Designing a minibinder for ribosomal protein uL23

The target is large ribosomal subunit protein uL23 from the PVC group: MKHVNDIIKAVMTTEKGTTLQERQNRYMVRVAPAANKIEIRKAVEDLFNVTVLAVNTQNYEGRTKVLRNRRTAKAQDWKRAIVTLKAGDKIDLL

The starting minibinder has 65 residues: SMLMEIYELIDEINQTGKFELELLGVHRGYARIYMRDLETGEIEYHLFSFKFAIEVLDELLAANQ

Co-folded model of the target and the binder:
Amino acid sequence: MKHVNDIIKAVMTTEKGTTLQERQNRYMVRVAPAANKIEIRKAVEDLFNVTVLAVNTQNYEGRTKVLRNRRTAKAQDWKRAIVTLKAGDKIDLL
Amino acid sequence: SMLMEIYELIDEINQTGKFELELLGVHRGYARIYMRDLETGEIEYHLFSFKFAIEVLDELLAANQ
């Protein structure tokens, strides 16, 4: 199994009052493109000590970069996961 | 270290006058970063792995030289 840091790239937490977090207990997580839902669930549960009820994934296209020689390059693709946590569990690193 | 590089990037970005960034904390190789866009007033909180943080901050600095 890949290391947690190889799977979870970022978690977006929003300014206080985000309705997604409060309404549905769902978090947007950036993950490695090769990560599957089983790996994502385990990584989130291990890293944040929470119970994950659902994982939904979406491929995310990397942005195009302009190199100094005027050639273009595409930034690494990302996979986005929306992770739903058990009621009472949260990702809170503030 | 990656953590020192993150601090240096934050400082450089803050010197642009376009963003207010702050490292709020570190947990298991992840950095909690406050980001305020000074033109729009938008505030975001991000938890980035150290490696991803460096990539994101490096791109942000390059875009706002």

The site centers on a target strand running from Lys9 to Thr14, which pairs with the binder's third strand. Around it lie the target's helical residues Val4, Asn5, Glu15, Asp46, Leu47 and Phe48, and its tail, Asp92 to Leu94. All structures and binding changes described here are computed predictions rather than laboratory observations. Each variant is made from and compared with the best binder so far, called the parent sequence.

What does G29E/F52Y do, given that Gly29 grazes target Asn5 and Phe52, in the second helix, rests on target Lys9 and Ala10? The variant outperforms the start in silico and becomes the parent sequence. Tyr52 keeps those contacts and adds packing and a hydrogen bond with target Arg30, while binder Ile43 gains a backbone bond to target Glu15. These additions may help, but neither edit is tested alone.

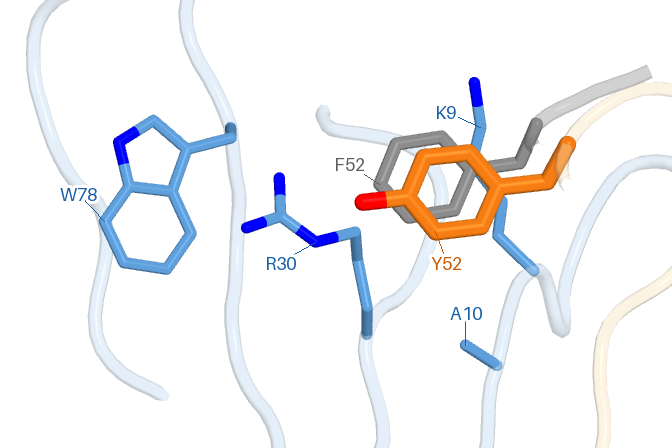
F52Y is shown near target Lys9, Ala10 and Arg30, with the old side chain gray, the new one orange and target residues blue. Dashes in these pictures mark polar contacts in a single prediction; the text follows the consensus of the predictions, so the two can differ.

How does S49A/A62V fare, where Ser49 pairs its backbone with target Lys9 and helical Ala62 has no steady contact? Predicted binding is about level, so the parent sequence stays. Ala49 keeps the pairing, which needs no hydroxyl, and packs against target Lys9, while Val62 reaches target Arg68 to no evident benefit.

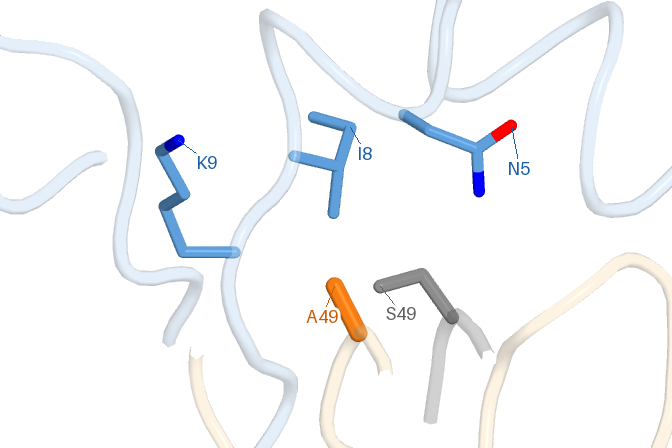
S49A is shown with target Asn5, Ile8 and Lys9.

What about E12Q/I43V/S49A, which combines that serine edit with changes at Glu12, off the interface, and Ile43, backbone-bonded to target Glu15? It roughly matches the parent sequence in silico and is set aside. Val43 trades its bond for packing on the same residue, and Ala49 behaves as before.

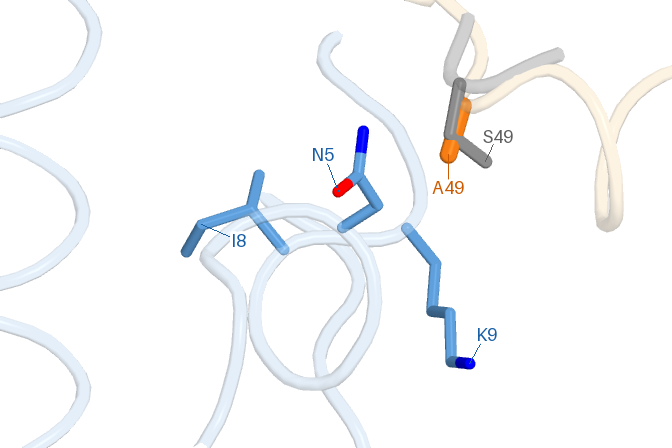
S49A appears beside target Asn5, Ile8 and Lys9.

What follows from E29Q/Y30V, when Glu29 skims target Asn5 and Tyr30, on the second strand, bonds to the backbone of target Val4 and Ile8 while touching target Asn5 and Leu47? The variant underperforms badly in silico, and no reliable binding arrangement emerges. Valine lacks tyrosine's reach and hydroxyl, a likelier cause than the mild loop edit.

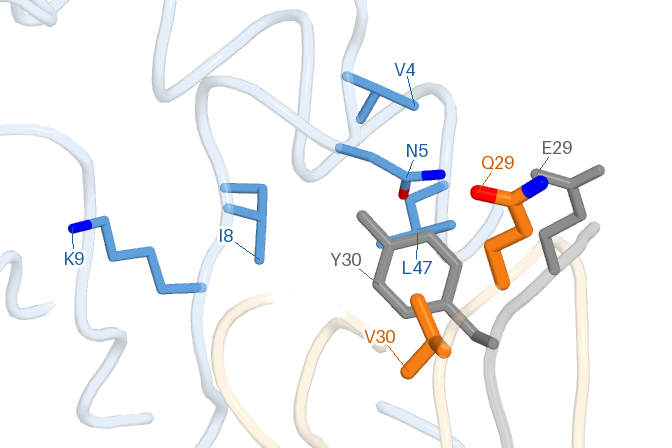
E29Q/Y30V is shown with target Val4, Asn5, Ile8 and Leu47.

How does I43V/F48M/S49A/K51G compare, joining two familiar strand edits to changes at Phe48, which lies on target Ala10, and Lys51, which has no steady partner? It outperforms the parent sequence in silico, and all four edits carry forward. Val43 packs against target Glu15, Met48 still covers target Ala10, Ala49 keeps its pairing and Gly51 stays clear. These contacts do not explain the gain.

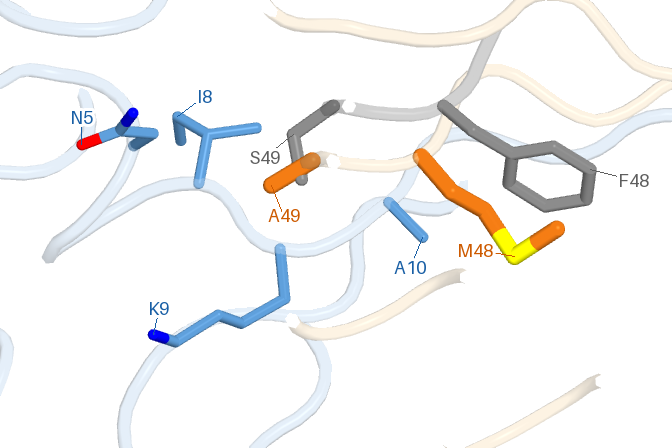
F48M/S49A is drawn with target Asn5, Ile8, Lys9 and Ala10.

What happens with Y30R/E44A/M48Q/Y52R, which replaces the two hydrogen-bonding tyrosines along with Glu44 and Met48, packed on target Thr14 and Ala10 respectively? In silico it underperforms by a wide margin and cannot be placed with confidence. Exchanging aromatic rings for flexible, charged arginines plausibly undoes their packing, though any of the edits could contribute.

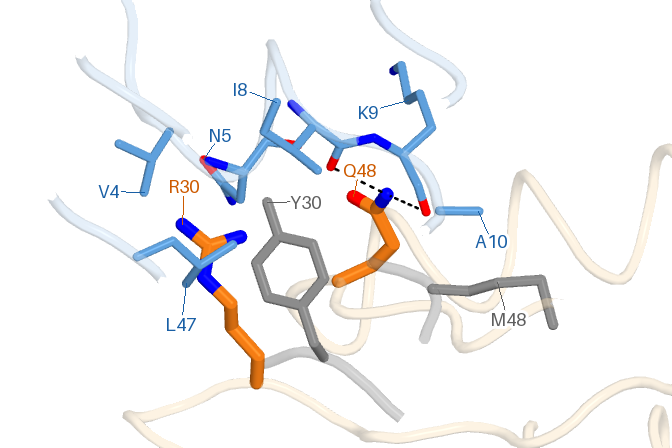
Y30R/M48Q is shown with target Val4, Ile8, Ala10 and Leu47.

Where does V43I/Y52F/A62V land, given that Val43 touches target Glu15, Tyr52 bonds to target Arg30 and Ala62 grazes target Arg68? It ties approximately in silico and is not kept. Ile43 regains its backbone bond, Val62 packs along target Val66 to Arg68, and Phe52 keeps its packing without the hydrogen bond. Either that bond matters little or the new contacts offset its loss.

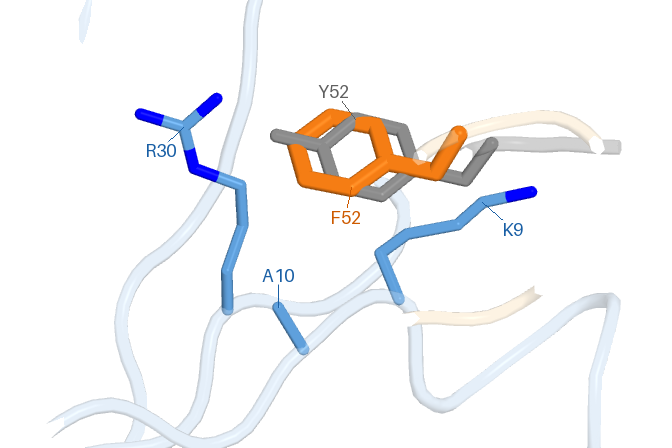
Y52F is shown beside target Lys9, Ala10 and Arg30.

What comes of E29D/Y30L/V43I, which alters Glu29 near target Asn5, Tyr30 against target Val4 and Ile8, and Val43 on target Glu15? This variant underperforms in silico. Leu30 packs against target Leu47 and Phe48 but cannot make tyrosine's hydrogen bonds, suggesting that hydrophobic bulk alone is insufficient here. Binder Glu59 also loses its salt bridge to target Lys65, although Ile43 recovers its backbone bond.

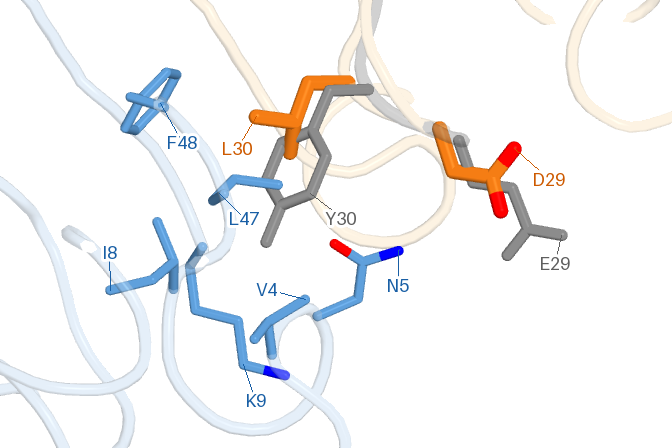
E29D/Y30L appears with target Val4, Asn5, Ile8, Leu47 and Phe48.

How does Q15A/V43I/A49N/Y52F do, changing the noncontacting Gln15 and the partners of target Glu15, Lys9 and Arg30? It underperforms the parent sequence in silico. Asn49 keeps the strand pairing and adds a bond to the backbone of target Asn5, while Phe52 loses the bond to target Arg30. Since V43I/Y52F was tolerated alongside A62V, the larger polar residue at 49 is a suspect, though an unproven one.

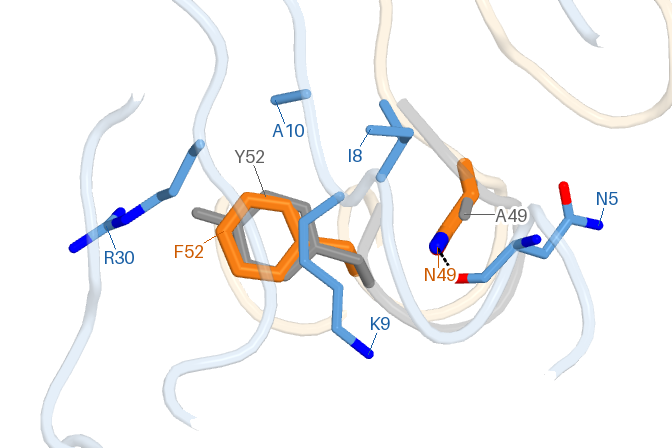
A49N/Y52F is drawn with target Asn5, Lys9, Ala10 and Arg30.

What is the effect of Y34R/V43I/A49S/A62V, where Tyr34 has no steady contact and the others meet target Glu15, Lys9 and, faintly, Arg68? Little changes in silico, and the parent sequence stands. Ile43 and Ser49 preserve the existing contacts while Arg34 and Val62 make no lasting ones, which fits the level result.

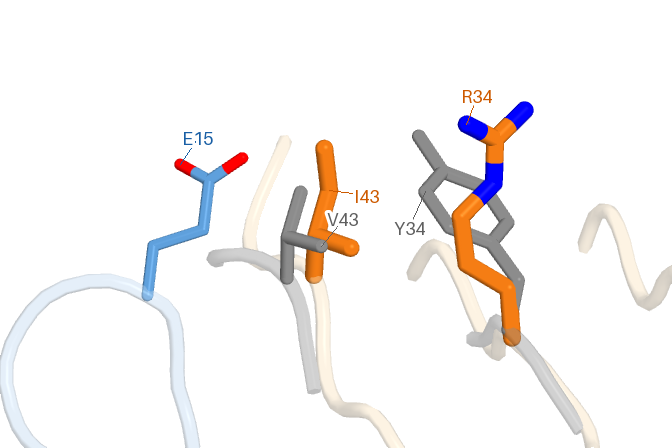
Y34R/V43I is shown with target Glu15.

What about E22R/V26T/A62V, which changes two first-strand residues with no steady target contact, plus the alanine brushing target Arg68? The variant outperforms in silico and becomes the parent sequence. Arg22 and Thr26 remain out of contact, and Val62 still only brushes the target. Binder Ala49 gains packing on target Lys9 and binder Glu59 loses its salt bridge, leaving no clear explanation at the interface.

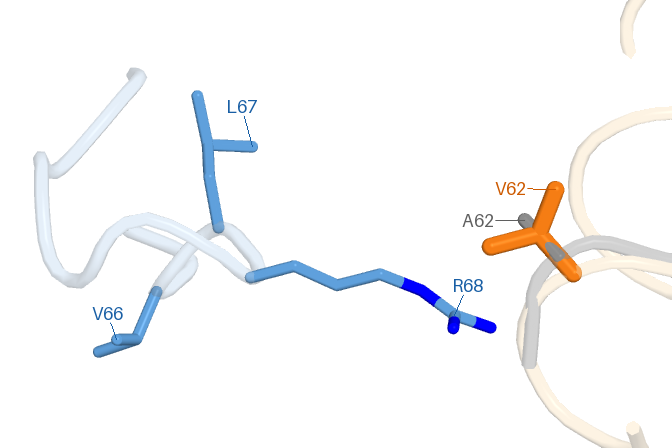
A62V appears near target Val66, Leu67 and Arg68.

How does R32F/V43Q fare, when Arg32 bonds to the backbone of target Asp92 and touches target Leu94, and Val43 now pairs with target Glu15? It underperforms in silico. Phe32 lies against target Leu93 and Leu94 without the hydrogen bond, Gln43 loses contact, and binder Tyr45 leaves target Leu94. Losses at either edited site could be responsible.

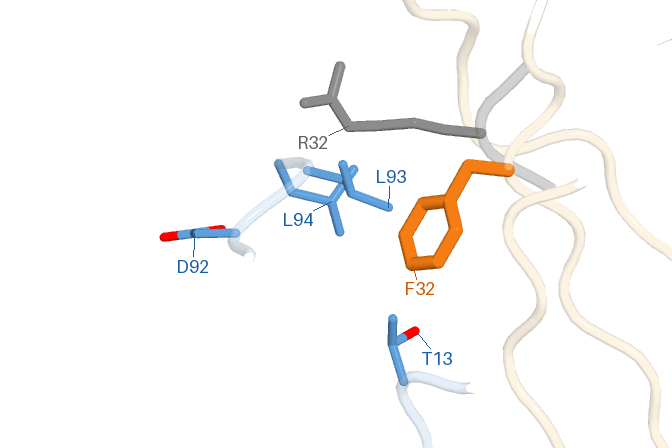
R32F is shown with target Thr13, Asp92, Leu93 and Leu94.

What does Y30E/V43H/L47F/A49D do, replacing Tyr30, now bonded to target Val4, Asn5 and Ile8, and strand residues paired with target Glu15, Val11 and Lys9? It underperforms severely in silico, with no dependable complex. New charges at packed positions and extra bulk along the strand probably disrupt the fit, but their effects cannot be separated.

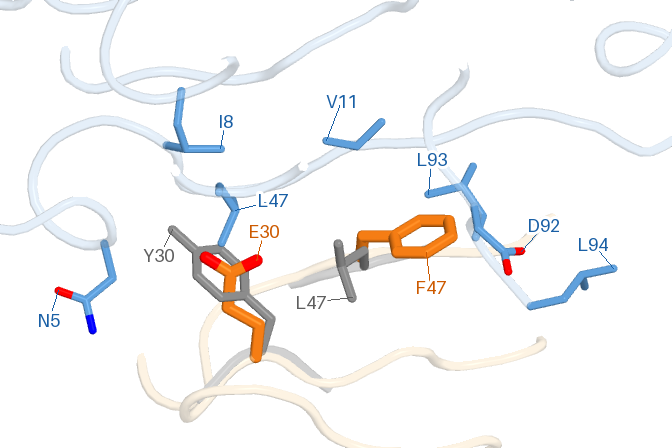
Y30E/L47F is overlaid on the parent sequence's pose, with target Asn5, Ile8, Val11, Leu47 and Leu93.

What results from R28L/E42S, given that loop residue Arg28 makes a salt bridge with target Asp46, bonds to its backbone and touches target Leu47, while Glu42 has no steady partner? The variant underperforms sharply in silico, and its placement is uncertain. Leucine can supply neither polar interaction, which is the probable cause.

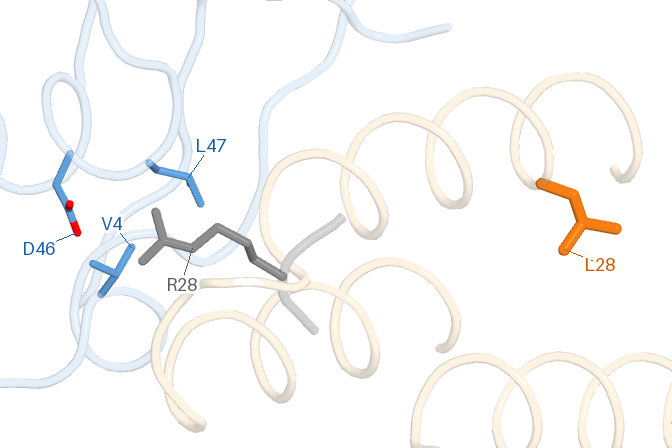
R28L is overlaid on the parent sequence's pose, with target Val4, Asp46 and Leu47.

How does H27N/E44I compare, where His27 packs against target Leu47 and bonds to its backbone, and Glu44 skims target Thr13 and Thr14? In silico, it underperforms. Ile44 finds target Met12, but Asn27 loses contact, perhaps because it is too short, and binder Arg32 loses its bond to target Asp92.

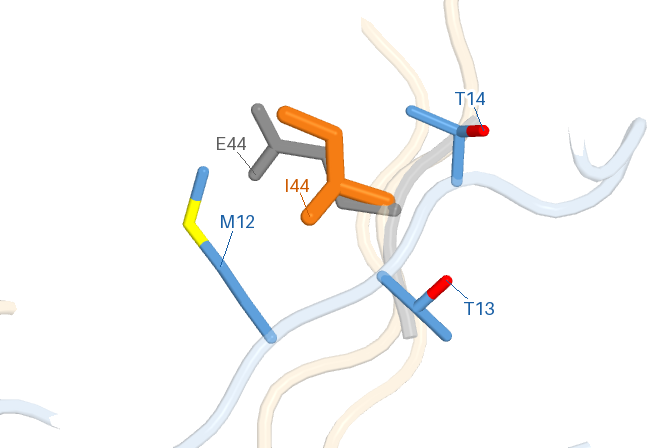
E44I is drawn beside target Met12, Thr13 and Thr14.

What happens with R28I/E42S/M48V/V62I, which changes the partner of target Asp46, the noncontacting Glu42, and light contacts with target Lys9, Ala10 and Arg68? It underperforms heavily in silico. Val48 packs against target Ala10, but Ile28 holds nothing and binder Tyr30 loses its bond to target Val4. This again points to Arg28, although E42S accompanies both of its replacements.

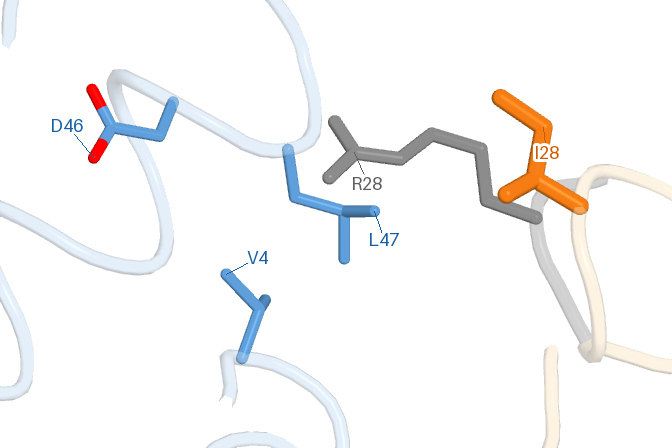
R28I is shown with target Val4, Asp46 and Leu47.

Where does E29N/R32K/V43R/Y45M land, when the old residues bond to target Asn5, Asp92, Glu15 and Thr13 respectively, and Tyr45 also touches target Leu94? The variant underperforms in silico. Met45 keeps the strand pairing but loses the ring's packing, and Lys32 lies on the target's tail without a hydrogen bond. Asn29 and Arg43 only graze their partners, so several small losses may add up.

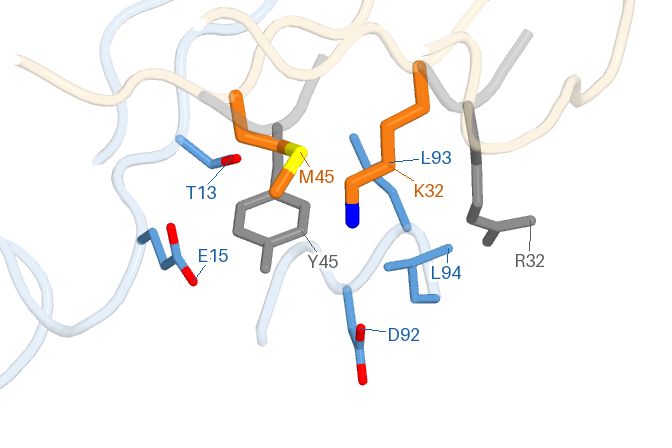
R32K/Y45M appears with target Thr13, Glu15, Asp92, Leu93 and Leu94.

The best design combines G29E/F52Y, I43V/F48M/S49A/K51G and E22R/V26T/A62V. It far outperforms the start in silico and has a confidently predicted interface.

Its sequence is: SMLMEIYELIDEINQTGKFELRLLGTHREYARIYMRDLETGEVEYHLMAFGYAIEVLDELLVANQ

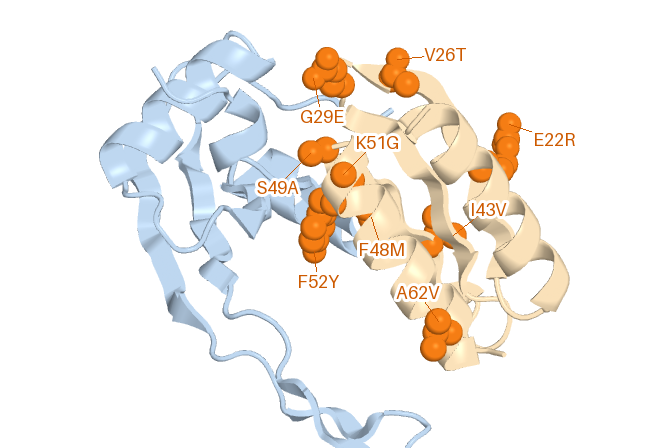
The final complex shows the target in pale blue and the binder in pale orange, with side chains that differ from the start as orange spheres.

The predictions favor a binder whose positions 43, 45, 47 and 49 pair backbone to backbone with target Glu15, Thr13, Val11 and Lys9. Suitable side chains are valine or isoleucine at 43, tyrosine at 45, leucine at 47 and a small alanine or serine at 49. Beside this strand, the strongest apparent preferences are for binder Arg28, whose charge complements target Asp46, and binder Tyr30, which combines ring packing with hydrogen bonds to the target backbone. Binder His27 and Arg32 seem to add support through further bonds to that backbone, and position 52 suits an aromatic ring over target Lys9 and Ala10. Although the edits all come in groups, the predictions argue against aliphatic residues at 28, replacing Tyr30, and long polar or charged side chains at 43 and 49.